# Nanobody design against a carboxymuconolactone decarboxylase

The site on this Sphingomonadaceae carboxymuconolactone decarboxylase posed a mixed chemical problem. Its helices presented aromatic and aliphatic side chains among amides, acids and bases, so a binder had to cover nonpolar surface while leaving the polar groups with partners or water. The binder was a 117-residue nanobody (VHH), changed by scripted swaps. All structures and binding outcomes here were computed rather than measured, and may be mistaken.

Target sequence: MTDTIEGRRNLGFALMGEMMGQQFADGARAKYEAGGFAADLVDIGARNAFAEAWGRPGLDRRSRSLFTLGILFTLGFARETKYHVNIALENGLTQTEIEELIYQALVYAGYPAASQGATAIEEVFRERGLIK

Starting nanobody: QVQLVESGGGLVQPGGSLRLSCAASRSLDDFIIVGWYRQAPGKERESVASHTVGFGTNYADSVKGRFTISRDNAKNTVYLQMNSLKPEDTAVYYCTTVRWTNPGTSWGQGTQVTVSS

Predicted starting complex, target first:
Amino acid sequence: MTDTIEGRRNLGFALMGEMMGQQFADGARAKYEAGGFAADLVDIGARNAFAEAWGRPGLDRRSRSLFTLGILFTLGFARETKYHVNIALENGLTQTEIEELIYQALVYAGYPAASQGATAIEEVFRERGLIK
Amino acid sequence: QVQLVESGGGLVQPGGSLRLSCAASRSLDDFIIVGWYRQAPGKERESVASHTVGFGTNYADSVKGRFTISRDNAKNTVYLQMNSLKPEDTAVYYCTTVRWTNPGTSWGQGTQVTVSS
């Protein structure tokens, strides 16, 4: 059962490892267990962002990644956008589908958001060897 | 591609100190994670210290209070200060990074630390 606080925390860290990489998840758990400044933010992230949002069955992770990228394009968080392009690939989006988000964002969020998104996607795709 | 070059290892007596350096071929701002792993003879590699953007610095329980990770962004260099060294700290120490653009861990070639009388 994942209905306990500990069960949700463990589910949250497991999802974090699947989506953000195991080294990231290990660091997050260690930060929480150390109990220092803002350690509760990590616990809230694991339980509420991952277990209670990403882990909900009503929308699949692929669709959640599409939505999340749209938000990040608009907010202009370049580093987080790059990391979530990787998460989107892990959650089953194709290169073509991710590129299409640039054009969708242009219409509704404007050229600066679309351009920021395009740069982030291009950097990730080049680093992963998916384009030249 | 990230090149990571460790230096500063060597032979040291118990209770001694060493400072490891890791020169990166890219800006440290390109990394979401920088860190240090070690591998002792016959053992699995283990995380020693790391810094992750968003939730800060973490140390293995066995090195807390003795080791400190730090960085110099202008020099693209990550450090591991190791104090009060013990024979069980004997290992090859590896610098590691994870880029924002690629979730795979990049590894240096390693530097040997030997703690013995």
């Amino acid at each position: 059962m994942t209905d306990t606080i500990e069960g949700r925390r463990n589910l949250g860290f497991a999802l974090m490892g699947e989506m953000m990489g195991q080294q990231f998840a290990d660091g997050a758990r260690a930060k929480y267990e150390a109990g220092g400044f803002a350690a509760d933010l990590v616990d809230i992230g694991a339980r509420n962002a991952f277990a209670e949002a990403w882990g909900r069955p009503g929308l699949d992770r692929r669709s959640r990644s599409l939505f999340t990228l749209g938000i990040l394009f608009t907010l202009g968080f370049a580093r987080e956008t790059k990391y979530h392009v990787n998460i989107a690939l892990e959650n089953g989006l194709t290169q073509t589908e991710i590129e299409e988000l640039i054009y969708q964002a242009l219409v509704y969020a404007g050229y600066p958001a679309a351009s920021q998104g395009a740069t982030a996607i291009e950097e990730v795709f080049r680093e992963r060897g998916l384009i030249k | 591609q990230v090149q990571l070059v460790e230096s500063g290892g060597g032979l040291v007596q118990p209770g001694g100190s060493l400072r490891l350096s890791c020169a990166a071929s890219r800006s440290l701002d390109d990394f979401i994670i920088v860190g240090w792993y070690r591998q002792a003879p016959g053992k699995e590699r283990e995380s020693v210290a790391s810094h992750t953007v968003g939730f800060g610095t973490n140390y293995a329980d066995s090195v807390k209070g003795r080791f400190t990770i730090s960085r110099d962004n202008a020099k693209n260099t990550v450090y591991l200060q190791m104090n009060s060294l013990k024979p069980e700290d004997t290992a090859v120490y590896y610098c590691t990074t994870v880029r924002w653009t690629n979730p795979g861990t990049s590894w240096g070639q390693g530097t040997q630390v030997t703690v013995s009388s």

Numbering runs sequentially along each chain and follows no antibody scheme.

## 1. I33N and V98M

Carrying I33N and V98M, the binder was predicted to attach less firmly than the starting design. Its Ile33 in CDR1 had packed against the target's Gln23 and Phe24, and its Val98 in CDR3 against Gln23. The variant had no reliable pose. Asparagine added polarity and methionine added length, and either could have disturbed the fit.

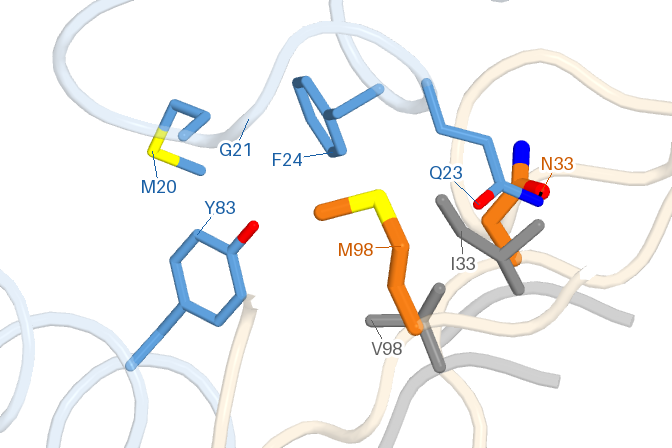
I33N and V98M near the target's Gln23, Phe24 and Tyr83, with old side chains gray, new ones orange and target residues blue. Here and below, any dashes link polar atoms that lie close in one sampled model; the discussion ignores those that don't recur across predictions.

## 2. D29S, I33Y and T101S

Together, D29S, I33Y and T101S were expected to lower affinity sharply. The binder's Asp29 had formed a salt bridge with the target's Arg79, while its Thr101 had lain against Lys82, Glu123, Val124 and Glu127. The variant could not be placed with confidence. It had lost a charge and a methyl group and gained a bulky ring, and these effects could not be separated.

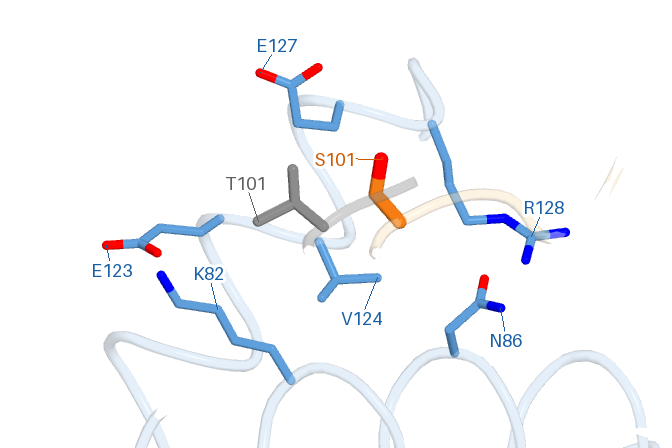
T101S with the target's Lys82, Asn86, Glu123, Val124 and Glu127.

## 3. F55I and R99Y

The F55I and R99Y swaps were roughly neutral for predicted affinity and were not kept. In CDR2, Ile55 retained the phenylalanine's contacts with the target's Phe24, Ala28, Lys31 and Val42. It lost Gly27, whose backbone gained a hydrogen bond from the binder's Asn58. In CDR3, Tyr99 rested against the target's Glu127 where arginine had made a salt bridge. Neither the ring at 55 nor the charge at 99 appeared essential, though opposing effects could have cancelled.

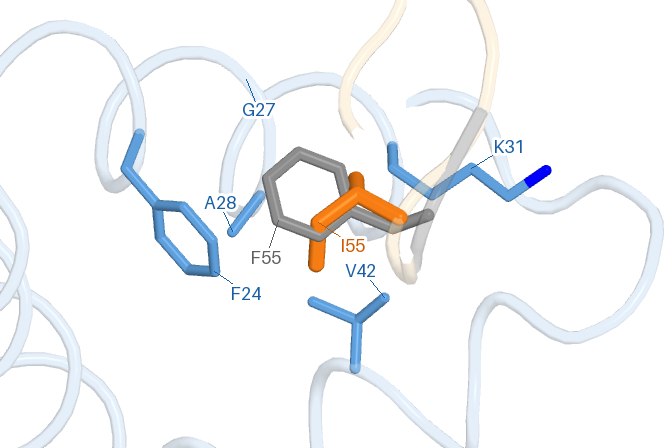
F55I with the target's Phe24, Gly27, Ala28, Lys31 and Val42.

## 4. I33N and N58D

The variant with I33N and N58D was modelled as binding far less tightly than the best design so far, still the starting sequence. The binder's Asn58 in CDR2 had touched the target's Ala30. No dependable pose emerged, and both swaps had made a residue facing nonpolar surface more hydrophilic.

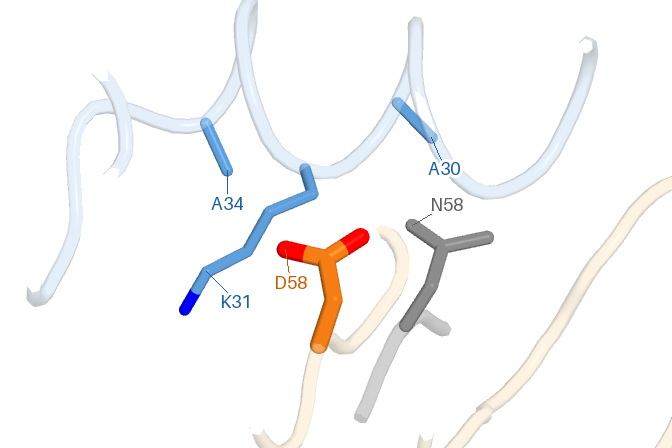
N58D with the target's Ala30, Lys31 and Ala34.

## 5. N58D

Tested alone, N58D was classed as reducing predicted affinity, and the pose was again uncertain. Aspartate is about the size of asparagine, but it is charged and its side chain cannot donate a hydrogen bond. Shedding water beside the target's Ala30 may have been costly. The loss was smaller than in variant 4, suggesting that I33N had added a penalty there.

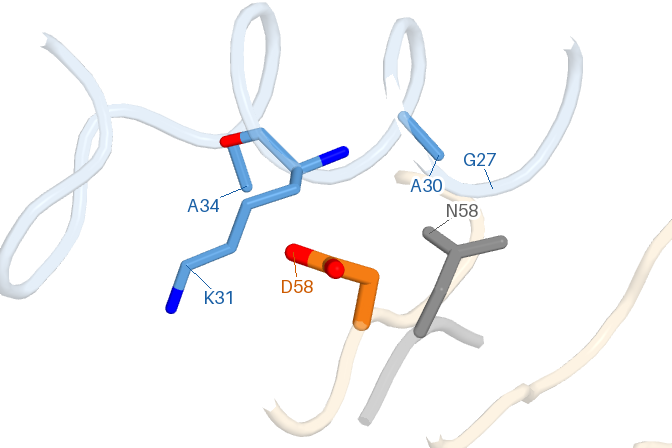
N58D with the target's Gly27, Ala30, Lys31 and Ala34.

## 6. I33V

With I33V, the binder was predicted to hold the target less firmly. Valine keeps isoleucine's branch next to the backbone but is a carbon shorter. It may have fallen short of the target's Gln23 and Phe24, although no trustworthy pose was available to show this.

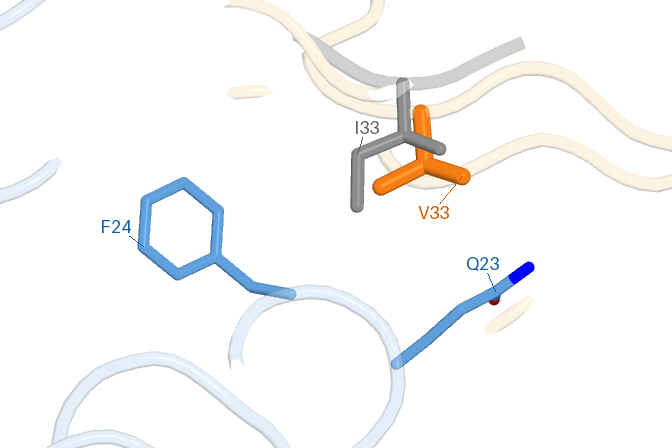
I33V with the target's Gln23 and Phe24.

## 7. I33M

I33M was expected to lower affinity greatly. Methionine is hydrophobic but longer, unbranched and more flexible, and the contacts with the target's Gln23 and Phe24 gave way to an unresolved pose. Nonpolar character alone was apparently insufficient here.

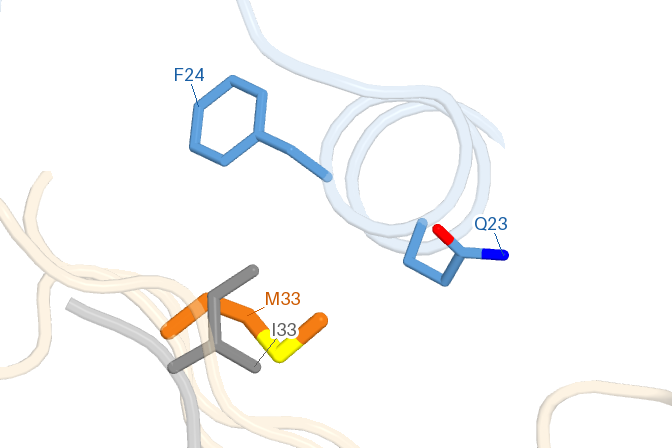
I33M with the target's Gln23 and Phe24.

## 8. D29L, I33K and N58S

The D29L, I33K and N58S swaps greatly reduced predicted affinity and left no convincing pose. They removed the binder's acidic partner for the target's Arg79, put a charge where Ile33 had met Phe24, and shortened the residue facing Ala30. Any of these could have contributed.

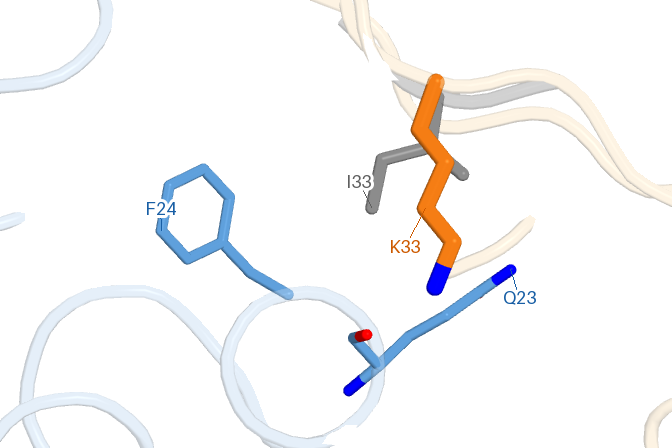
I33K with the target's Gln23 and Phe24, the variant laid onto the earlier design's pose.

## 9. I32F, F55Y and T101S

The variant with I32F, F55Y and T101S was predicted to bind much less tightly than the best design so far. The binder's Ile32 in CDR1 had packed against the target's Phe24 and Tyr83. With no settled pose, the loss could not be assigned to the new ring at 32, the added hydroxyl at 55 or the missing methyl at 101.

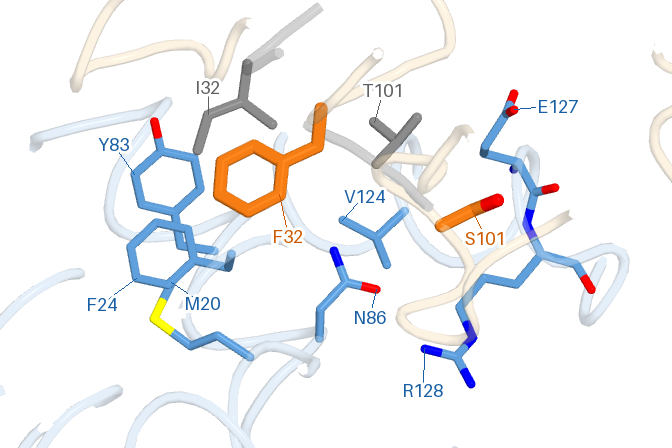
T101S and I32F with the target's Met20, Phe24, Tyr83, Asn86, Val124 and Glu127.

## 10. I32F, T52I and R99L

The combination of I32F, T52I and R99L was classed as enhancing predicted affinity and became the best design so far. The binder's Phe32 kept the target's Phe24 and Tyr83 and also reached Met20. Ile52 in CDR2 kept Phe24 and added Gly27, while Leu99 traded the salt bridge to Glu127 for packing.

Elsewhere, the binder's framework Tyr37 gained a hydrogen bond to Asp26 and its Asn102 met Arg128, although its Asn58 left Ala30. Fuller coverage of the nonpolar patch around Phe24 plausibly explained the gain, but no swap was isolated.

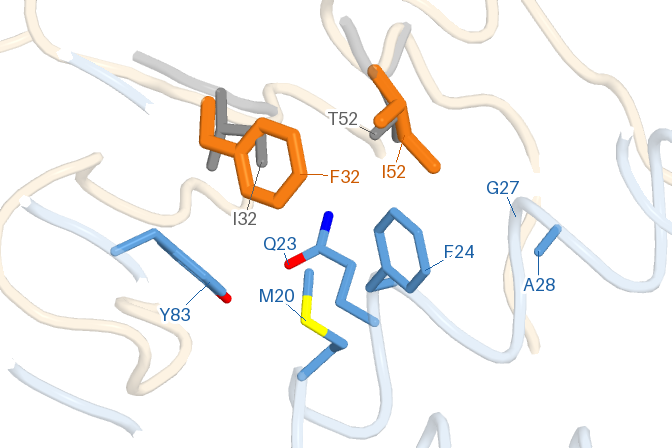
I32F and T52I with the target's Met20, Phe24, Gly27 and Tyr83.

## 11. I33D

Carrying I33D, the new best design was predicted to attach far less firmly. Asp33 only grazed the target's Gln23 and lost Phe24. The binder's Phe32 also left Met20, its Val98 left Gln23, and its Tyr37 lost the bond to Asp26. A carboxylate probably suited this nonpolar spot poorly, and the wider losses suggested that Ile33 had helped seat its neighbours.

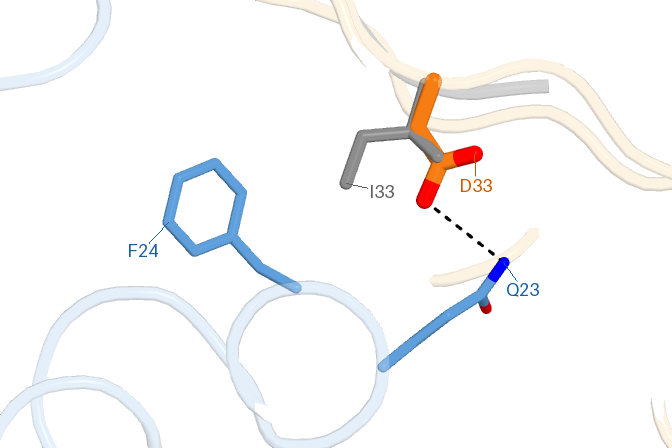
I33D with the target's Gln23 and Phe24.

## 12. I33V, V34P and N102H

I33V, V34P and N102H were together expected to lower affinity steeply. The binder's Val33 packed against the target's Gln23 and made a backbone hydrogen bond to it, but missed Phe24. Pro34 lost valine's faint touch on Gln23, and the binder's Phe55 and Val98 parted from Lys31 and Tyr83, respectively.

His102 reached Glu127 as well as Arg128, and the binder's Trp100 gained a backbone bond to Asn86, but these additions evidently did not compensate. Proline may also have distorted the end of CDR1.

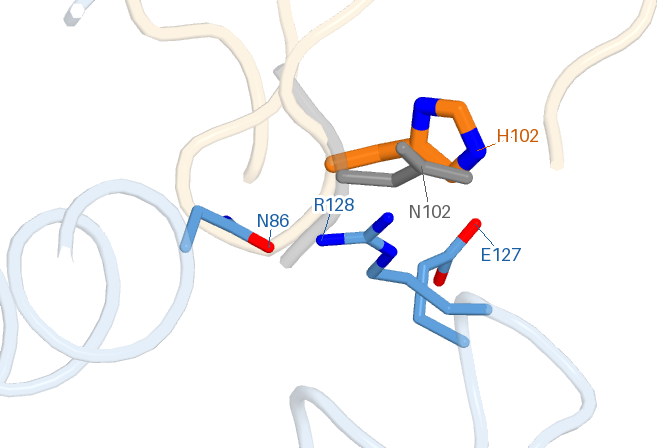
N102H with the target's Asn86, Glu127 and Arg128.

## 13. I33L

The I33L swap reduced predicted affinity. The binder's Leu33 kept the target's Gln23 but lost Phe24. Its Val98 also came away from Gln23 and Tyr83, and its Phe55 from Lys31. Leucine has the same atoms as isoleucine but branches farther out, so this position seemed to select for shape.

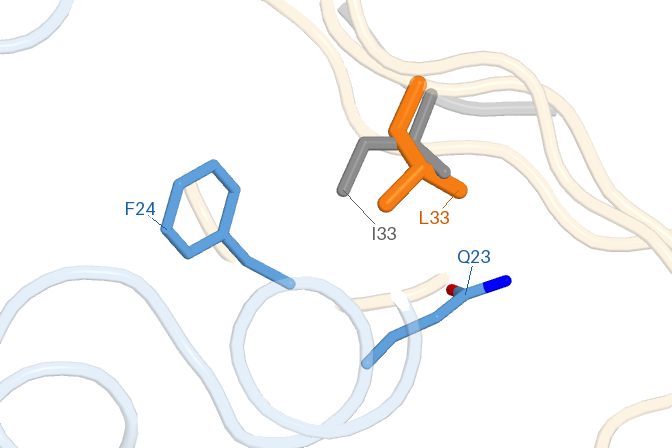
I33L with the target's Gln23 and Phe24.

## 14. F55L and T57W

The variant with F55L and T57W was modelled as binding more tightly than the best design so far, and replaced it. The binder's Leu55 kept the target's Phe24 and Ala28 and a backbone hydrogen bond to Lys31, but stopped packing against Lys31 and Val42. Trp57, also in CDR2, just brushed Lys31, where threonine had made no lasting contact. The binder's Asp61 came near the like-charged Glu33. These contacts did not explain the gain.

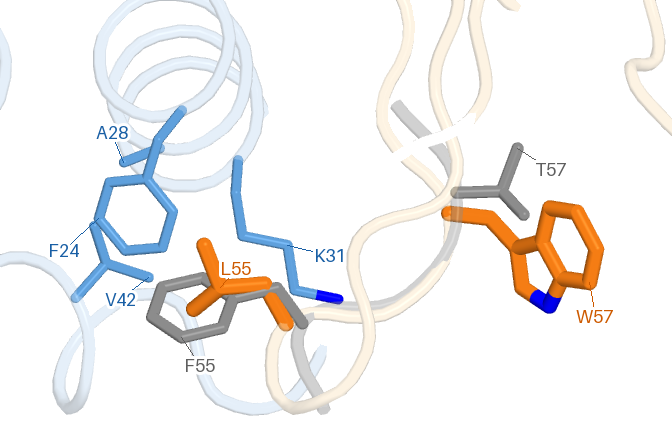
F55L and T57W with the target's Phe24, Ala28, Lys31 and Val42.

## 15. F32L, I33F and T101H

F32L, I33F and T101H together were classed as strongly reducing predicted affinity, with no credible pose. They shrank the binder residue that spanned the target's Met20, Phe24 and Tyr83, and enlarged its shape-sensitive neighbour. They also replaced Thr101, which by then hydrogen-bonded to Glu127 while packing against Glu123 and Val124. Histidine may have been too bulky, but its share was unknown.

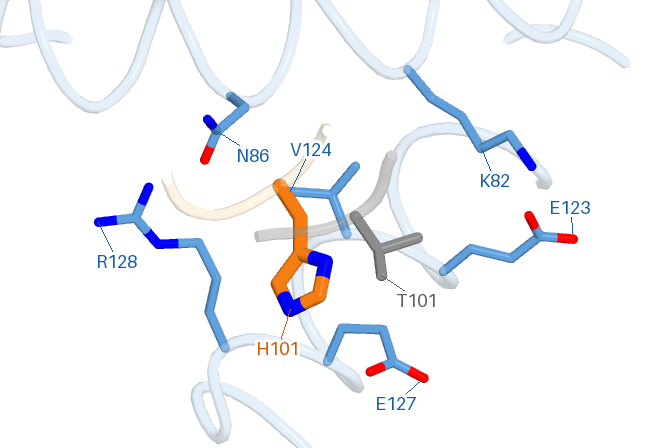
T101H with the target's Asn86, Glu123, Val124 and Glu127.

## 16. P103A

With P103A, the binder was predicted to attach more firmly, and the swap was kept. Ala103 in CDR3 touched the target's Tyr83 and Asn86 as proline had, while the binder's Trp100 gained a backbone hydrogen bond to Asn86. Removing the proline ring may have let the loop settle against that helix.

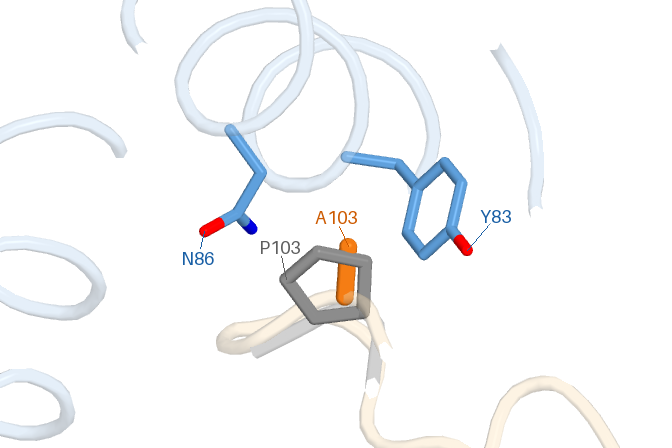
P103A with the target's Tyr83 and Asn86.

## 17. Y59A

Y59A was expected to raise affinity and was also carried forward. Both tyrosine and alanine at this CDR2 position made only marginal contact with the target's Ala30, but the binder's neighbouring Asn58 regained its packing there. Any benefit was probably indirect, perhaps through a shift in the loop.

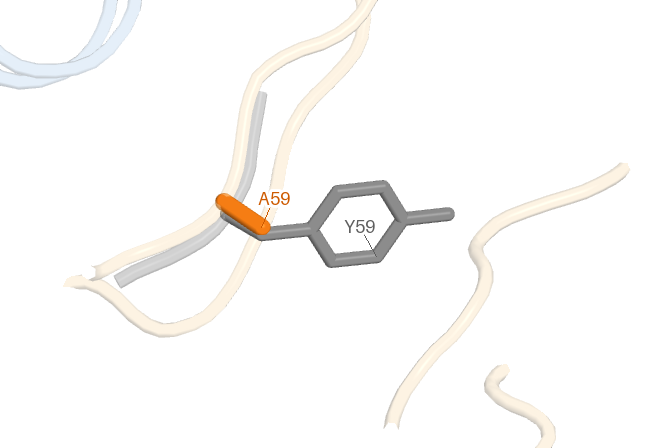
Y59A, with no target residue close enough to be drawn.

## 18. D29N and L55S

The D29N and L55S swaps greatly reduced predicted affinity and left the pose in doubt. The binder's Asp29 had by then only skimmed the target's Arg79, whereas its Leu55 had packed against Phe24 and Ala28. Losing that nonpolar side chain seemed the likelier cause, though neither swap was tested alone.

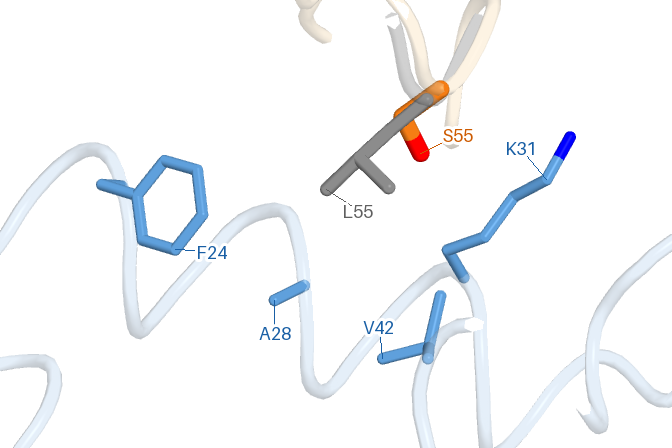
L55S with the target's Phe24, Ala28, Lys31 and Val42, the variant laid onto the earlier design's pose.

## What the predictions favored

The best design overall was variant 17, carrying I32F, T52I, F55L, T57W, Y59A, R99L and P103A. It had a confidently modelled interface and was predicted to bind far better than the start.

Final nanobody: QVQLVESGGGLVQPGGSLRLSCAASRSLDDFFIVGWYRQAPGKERESVASHIVGLGWNAADSVKGRFTISRDNAKNTVYLQMNSLKPEDTAVYYCTTVLWTNAGTSWGQGTQVTVSS

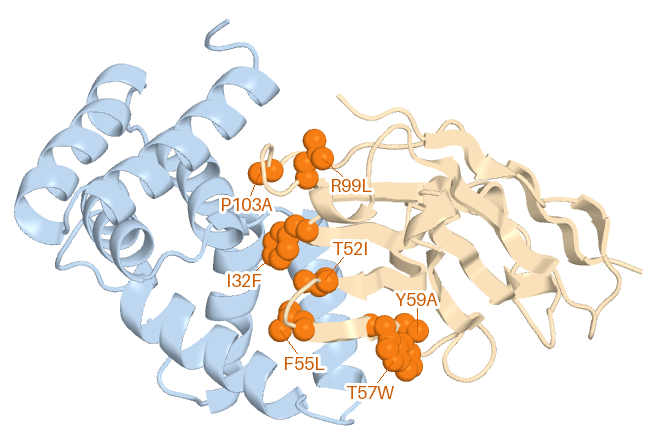
The final complex, with the target pale blue, the binder pale orange and side chains that differ from the start as orange spheres.

The predictions favored nonpolar cover for the target's Phe24, supplied by the binder's Phe32, Ile33, Ile52 and Leu55. Position 33 was the clearest requirement, since valine, leucine, methionine and aspartate each fared worse than isoleucine on their own. Position 55 accepted phenylalanine, isoleucine or leucine, while tyrosine and serine appeared only in losing combinations.

Around this patch, the favored design used neutral polar residues: Tyr37 bonded to the target's Asp26, Thr96 bonded to Gln23, and Asn58 lay along Gly27, Ala30 and Lys31. In CDR3, Trp100 and Thr101 made backbone bonds to the target's Asn86, apparently helped by alanine in place of proline at 103. The binder's Arg26 kept its salt bridge to Glu127, while position 99 managed without one.

The predictions argued against reshaping Ile33 and against an acid at 33 or 58. They also gave reason for caution in replacing Asp29 or Thr101, though those swaps were only ever tried alongside others.